Fitting a nanobody to a DUF4440 protein

The target is a DUF4440 domain-containing protein from Sphingomonadales.

Target sequence: MRFALLLAGALALAACNRDKPAPQPTVEEPQVADIEAALTDSAAGWNEGDMTRFLDIYSGDPRTAFVGGEEVIHGRGEIETRYRDRYDWSGPDPSDRGVLSFFTEDFRPLGQNHALYVGQYVLEYPEGKPPATGWTSLVFERDEGGHWRIISDHSS

Starting nanobody: QVQLQESGGGLVQAGGSLRLSCAASGTTIANLQIGWYRQAPGKQREWVAGIFLGGIILYADFVKGRFTISRDNAKNTVFLQMNSLKPEDTAVYYCNRGPTANGPEDYPWGKGTQVTVSS

The site spans target strands around Y121 and T133, a loop containing P130 and P131, and helix residues R82 and R86. Numbering runs sequentially along each chain, without an antibody scheme. All structures and binding changes here are a computer model's predictions, not measurements. Each mutant is made from, and compared with, the best design so far, the incumbent. Replacements are always in the binder.

Problem: What follows from F to D at position 52 and G to R at 103? In CDR2, F52 rests on target P131 and T133; in CDR3, G103 grazes target S156.

Solution: The mutant is predicted to bind far more weakly, with no reliable pose. Burying a charge in place of a ring may be costly, though either replacement could be responsible.

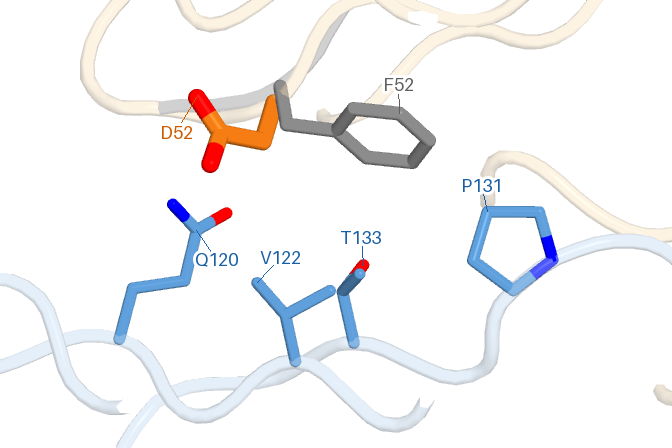
F to D at 52, overlaid on the earlier pose near target P131 and T133, with old side chains gray, new ones orange and target residues blue. Each close-up shows one of several predicted models, with close polar atoms joined by dashes; the text goes by what most predictions agree on, which may be fewer bonds.

Problem: How do F to Y at position 52 and I to L at 56 fare? F52 meets target P131 and T133, and I56 meets target F103.

Solution: The modelled interface improves, and both replacements carry forward. Y52 lies against T133 and L56 against F103. Both preserve the side chain's general character, but the contacts do not explain the gain.

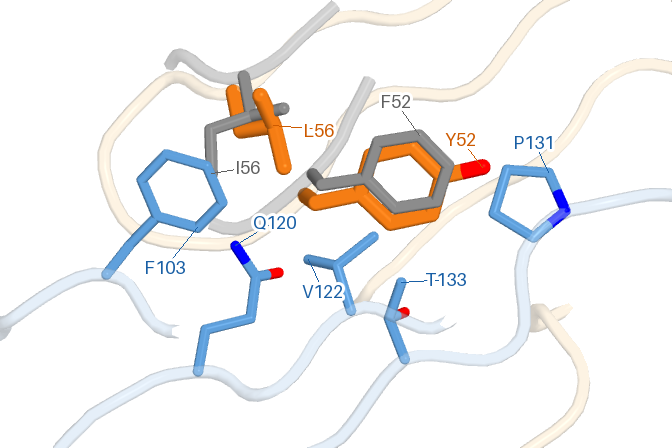
F to Y at 52 and I to L at 56, near target F103, P131 and T133.

Problem: What about N to D at position 31, L to F at 58 and N to Y at 102? N31 in CDR1 brushes target W135, and L58 touches target P131. N102 contacts target G68 and S156 and hydrogen-bonds to R82 and the S155 and S156 backbone.

Solution: Predicted to bind more tightly, this mutant becomes the incumbent. D31 has no lasting contact, F58 covers target V122 and P131, and Y102 nestles among target F66, G68, G69, Y121, S155 and S156. Binder Y52 gains a hydrogen bond to the P131 backbone. Broader aromatic packing plausibly outweighs the lost polar bonds.

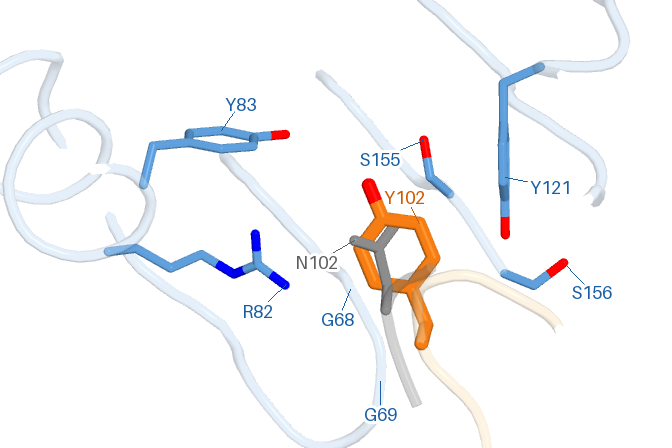
N to Y at 102, near target G68, R82 and Y121.

Problem: What happens with L to T at position 53, P to L at 99 and Y to G at 102? L53 touches target W135 and bonds through its backbone to Q120. P99 contacts target P130 and A132 and pairs backbones with T133. Y102 fills the pocket by target F66 and Y121.

Solution: The modelled interface deteriorates. T53 keeps only the Q120 bond, L99 keeps only P130, and G102 loses its hold. Binder A101 also leaves target Y121. Emptying the pocket is a likely contributor.

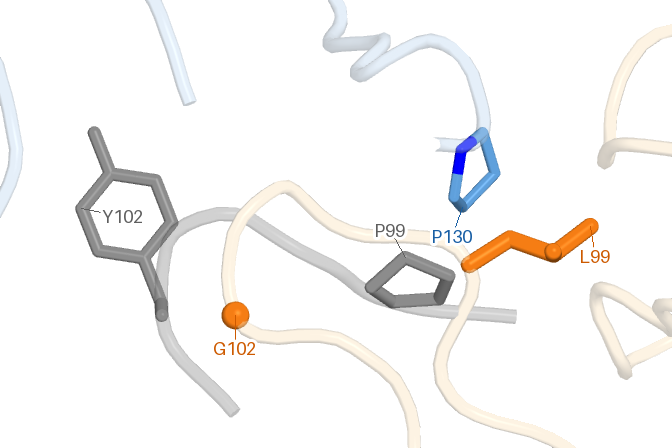
Y to G at 102 and P to L at 99, with target P130 and the old binder overlaid on the new pose.

Problem: What comes of G to Y at position 54, L to I at 56, P to L at 99 and Y to E at 102? G54 skims target Q120 and W135, L56 now touches Q120, P99 lies along target P130, A132 and T133, and Y102 occupies the pocket.

Solution: Predicted binding is much weaker. Y54 reaches target E105 and W135, I56 meets target F103, and L99 loses A132. E102 forms a salt bridge with target R82, which probably cannot repay the ring's packing. Binder L53 also loses its Q120 bond.

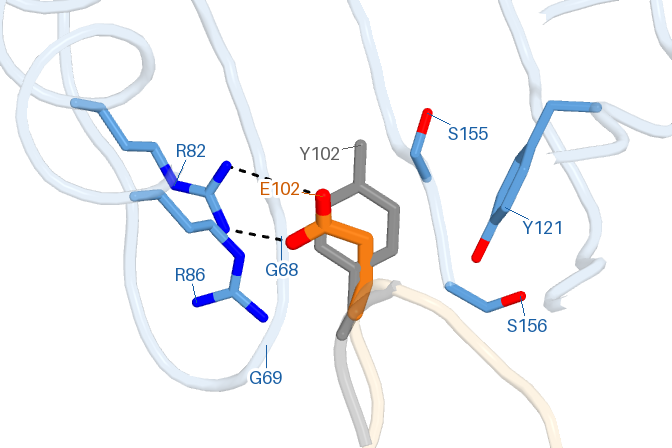
Y to E at 102, near target R82, Y121 and S156.

Problem: How does the interface respond to Q to D at position 33, L to R at 53, G to I at 98 and Y to F at 102? Q33 hydrogen-bonds to target T133, L53 engages target Q120 and W135, G98 has no steady partner, and Y102 sits in the pocket.

Solution: The mutant is predicted to bind more tightly and takes over as incumbent. I98 gains target P130, R53 retains the backbone bond to Q120, and F102 fills the pocket, leaning on target R82. D33 only grazes T133, and binder P99 loses most of its contacts. New hydrophobic contact may compensate, but no replacement can be credited alone.

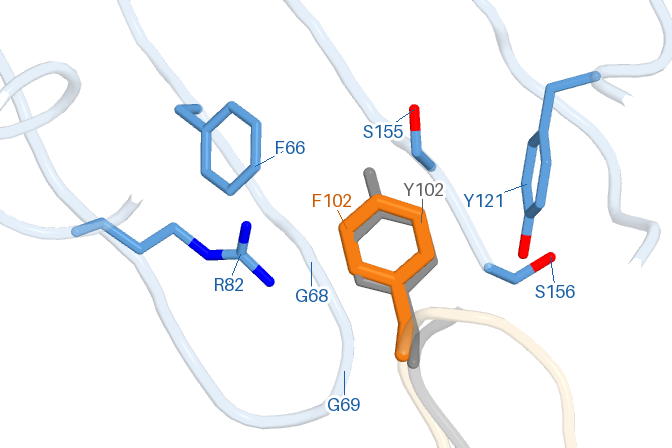
Y to F at 102, near target F66, R82 and Y121.

Problem: What results from D to Q at position 33, L to Y at 56, F to N at 58 and F to S at 102? D33 grazes target T133, L56 touches target Q120, F58 covers target P131, and F102 fills the pocket.

Solution: The modelled interface deteriorates sharply, leaving no dependable pose. Small polar groups probably cannot replace the packing of the rings.

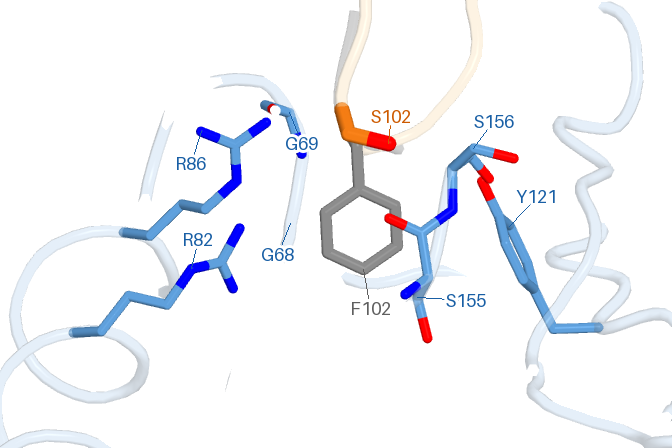
F to S at 102, overlaid on the earlier pose near target R82 and Y121.

Problem: And D to S at position 33, Y to R at 52, F to Y at 58 and P to E at 99? D33 and P99 skim target T133 and A132 respectively. Y52 and F58 rest on target P131, with Y52 also bonding to its backbone and touching T133.

Solution: This mutant is expected to bind far more weakly, and its placement is uncertain. New charges at 52 and 99 may suit this largely uncharged stretch poorly.

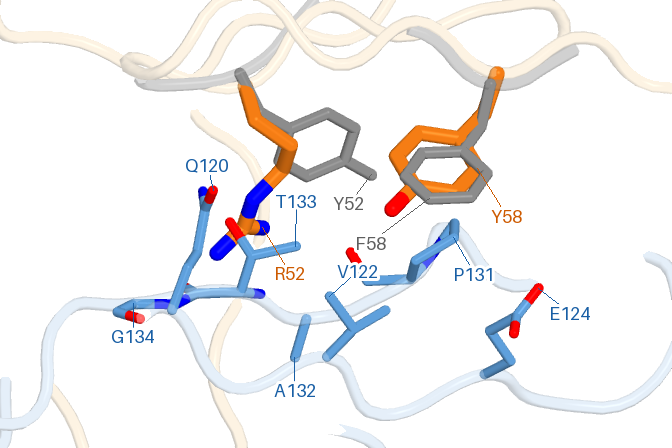
Y to R at 52 and F to Y at 58, overlaid on the earlier pose near target P131 and T133.

Problem: What is the effect of D to S at position 33, F to Y at 58, T to G at 100 and F to G at 102? D33 and T100 make only glancing contacts, including with target T133. F58 covers target P131, and F102 fills the pocket.

Solution: Predicted binding weakens greatly. Y58 spreads over target V122, E124 and P131, but S33, G100 and G102 touch little or nothing. Binder A101 loses its bond to target Y121, again suggesting that the pocket ring supports CDR3.

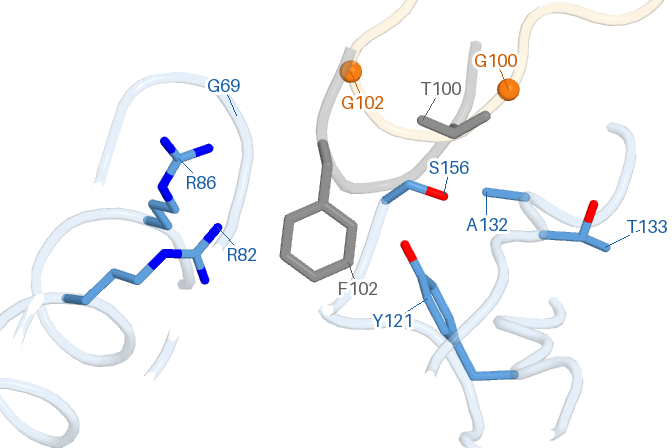
F to G at 102 and T to G at 100, near target R82, Y121 and T133.

Problem: How do Y to W at position 52 and T to Y at 100 compare? Y52 holds target P131 and T133, while T100 brushes target Y121, A132, T133 and S156.

Solution: The modelled interface deteriorates markedly. W52 stays on P131 and T133 but swaps its hydrogen bond to T133, and Y100 finds no partner. Binder Y37 and I98 leave target P130, so the extra bulk may shift the nanobody.

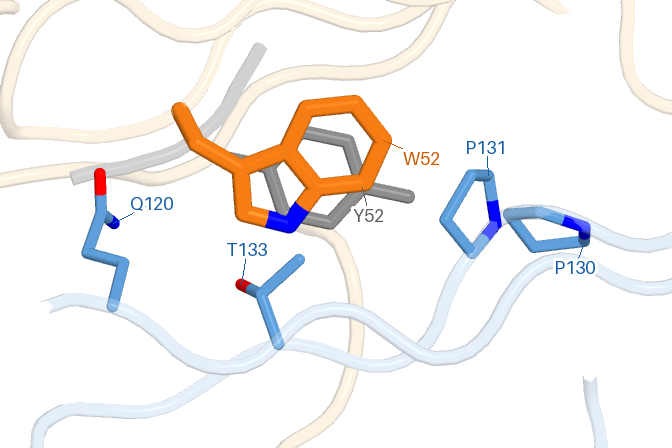
Y to W at 52, near target P130, P131 and T133.

Problem: What follows from R to Y at position 53 and F to L at 58? R53 bonds through its backbone to target Q120, and F58 covers target P131.

Solution: The mutant is predicted to bind much more weakly. L58 still meets P131, but Y53 merely brushes target W135, and both it and binder L56 lose Q120. Loosening CDR2 there may explain the drop.

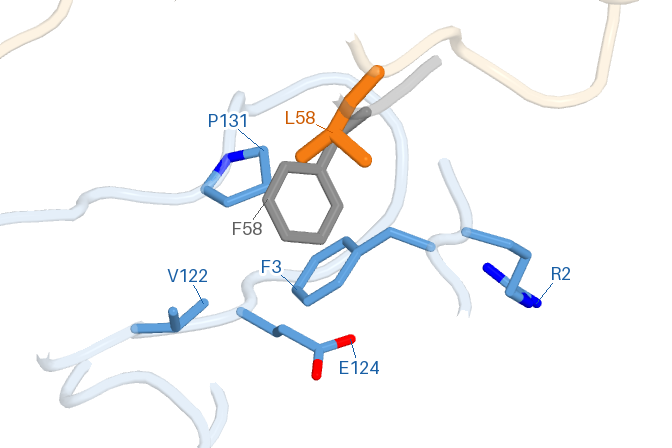
F to L at 58, near target V122, E124 and P131.

Problem: What about R to Y at position 53, L to V at 56 and F to A at 58? R53 and L56 engage target Q120, and F58 meets target P131.

Solution: Far weaker binding is predicted. Y53 settles against target W135 without the Q120 bond, while V56 and A58 seem too short to reach the target.

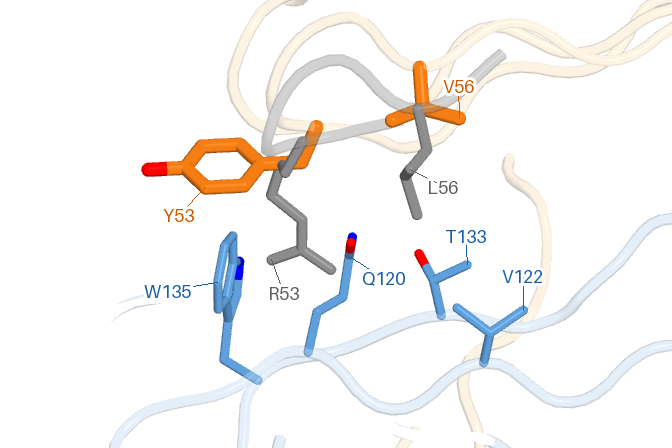
R to Y at 53 and L to V at 56, near target Q120 and W135.

Problem: What happens with Y to W at position 52, P to M at 99 and F to K at 102? Y52 holds target P131 and T133, P99 skims target A132, and F102 fills the pocket.

Solution: The modelled interface deteriorates severely, and no trustworthy pose emerges. Lysine would bring positive charge near target R82 and R86, one possible cause.

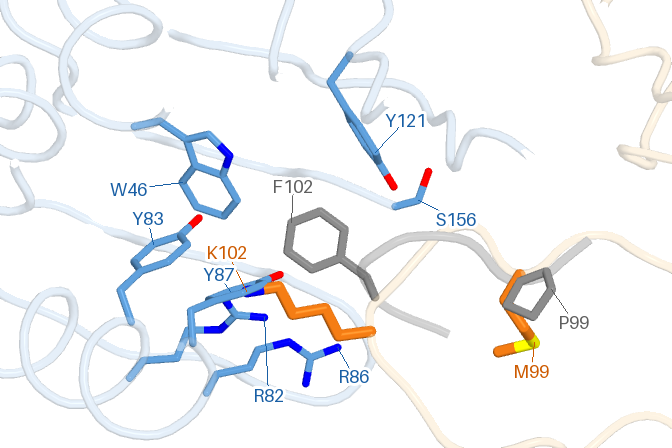
F to K at 102 and P to M at 99, overlaid on the earlier pose near target R82, R86 and Y121.

Problem: How do R to V at position 53, G to Y at 54, F to R at 58 and F to H at 102 fare? R53 bonds to target Q120, G54 skims Q120 and W135, F58 covers target P131, and F102 fills the pocket.

Solution: Predicted binding falls steeply. V53 and Y54 meet W135, R58 forms a salt bridge with target E124, and H102 hydrogen-bonds to target R82. These gains apparently cannot offset losing the Q120 bond at 53 and the pocket contact with target F66.

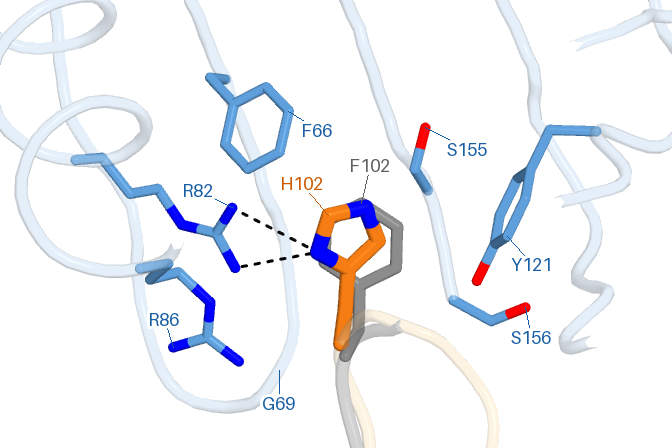
F to H at 102, near target F66, R82 and Y121.

Problem: What comes of R to L at position 53, G to R at 54, A to M at 101 and F to Y at 102? R53 bonds to target Q120, G54 skims Q120 and W135, A101 touches and bonds to target Y121, and F102 fills the pocket.

Solution: The mutant is predicted to bind far more weakly, despite new contacts. R54 pairs with target E105 and bonds to Q120, M101 reaches target W46 and L123, and Y102 stays in the pocket. L53 and binder L56 lose Q120. Since L53 and Y102 both appear in earlier incumbents, the bulk at 54 or 101 is the likelier cause.

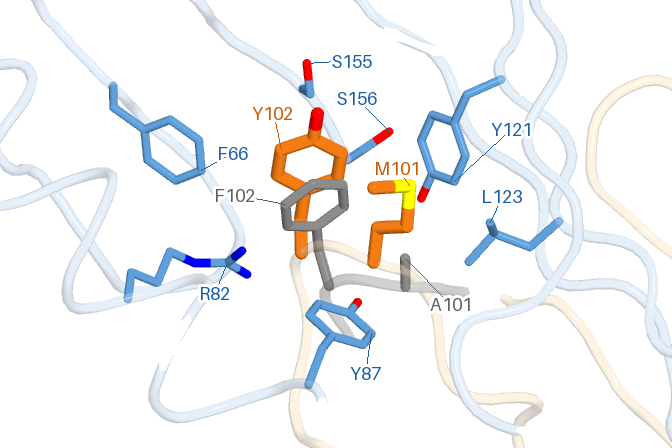
F to Y at 102 and A to M at 101, near target F66, Y121 and L123.

The best design is the sixth mutant, predicted to bind far more tightly than the start, with a confidently modelled interface. It carries the new residues D31, D33, Y52, R53, L56, F58, I98 and F102.

Final nanobody: QVQLQESGGGLVQAGGSLRLSCAASGTTIADLDIGWYRQAPGKQREWVAGIYRGGLIFYADFVKGRFTISRDNAKNTVFLQMNSLKPEDTAVYYCNRIPTAFGPEDYPWGKGTQVTVSS

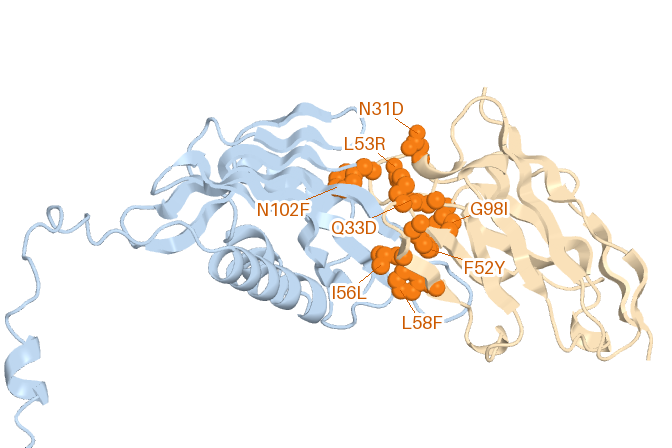
The final complex, with target pale blue, binder pale orange and changed side chains as orange spheres.

The predictions favor an aromatic ring, F or Y, at binder position 102 in the pocket by target F66 and Y121, with a small A101 beside it. They favor covering target P130 and P131 with binder Y52, F58, I98 and framework residues Y37 and W47. At target Q120, they favor a backbone hydrogen bond from binder position 53, with R there and L at 56. They disfavor small or charged residues at 102, charge or extra bulk at 52, large side chains at 54, and salt bridges bought at the expense of packing. Because every mutant combines replacements, these single-position preferences remain inferences.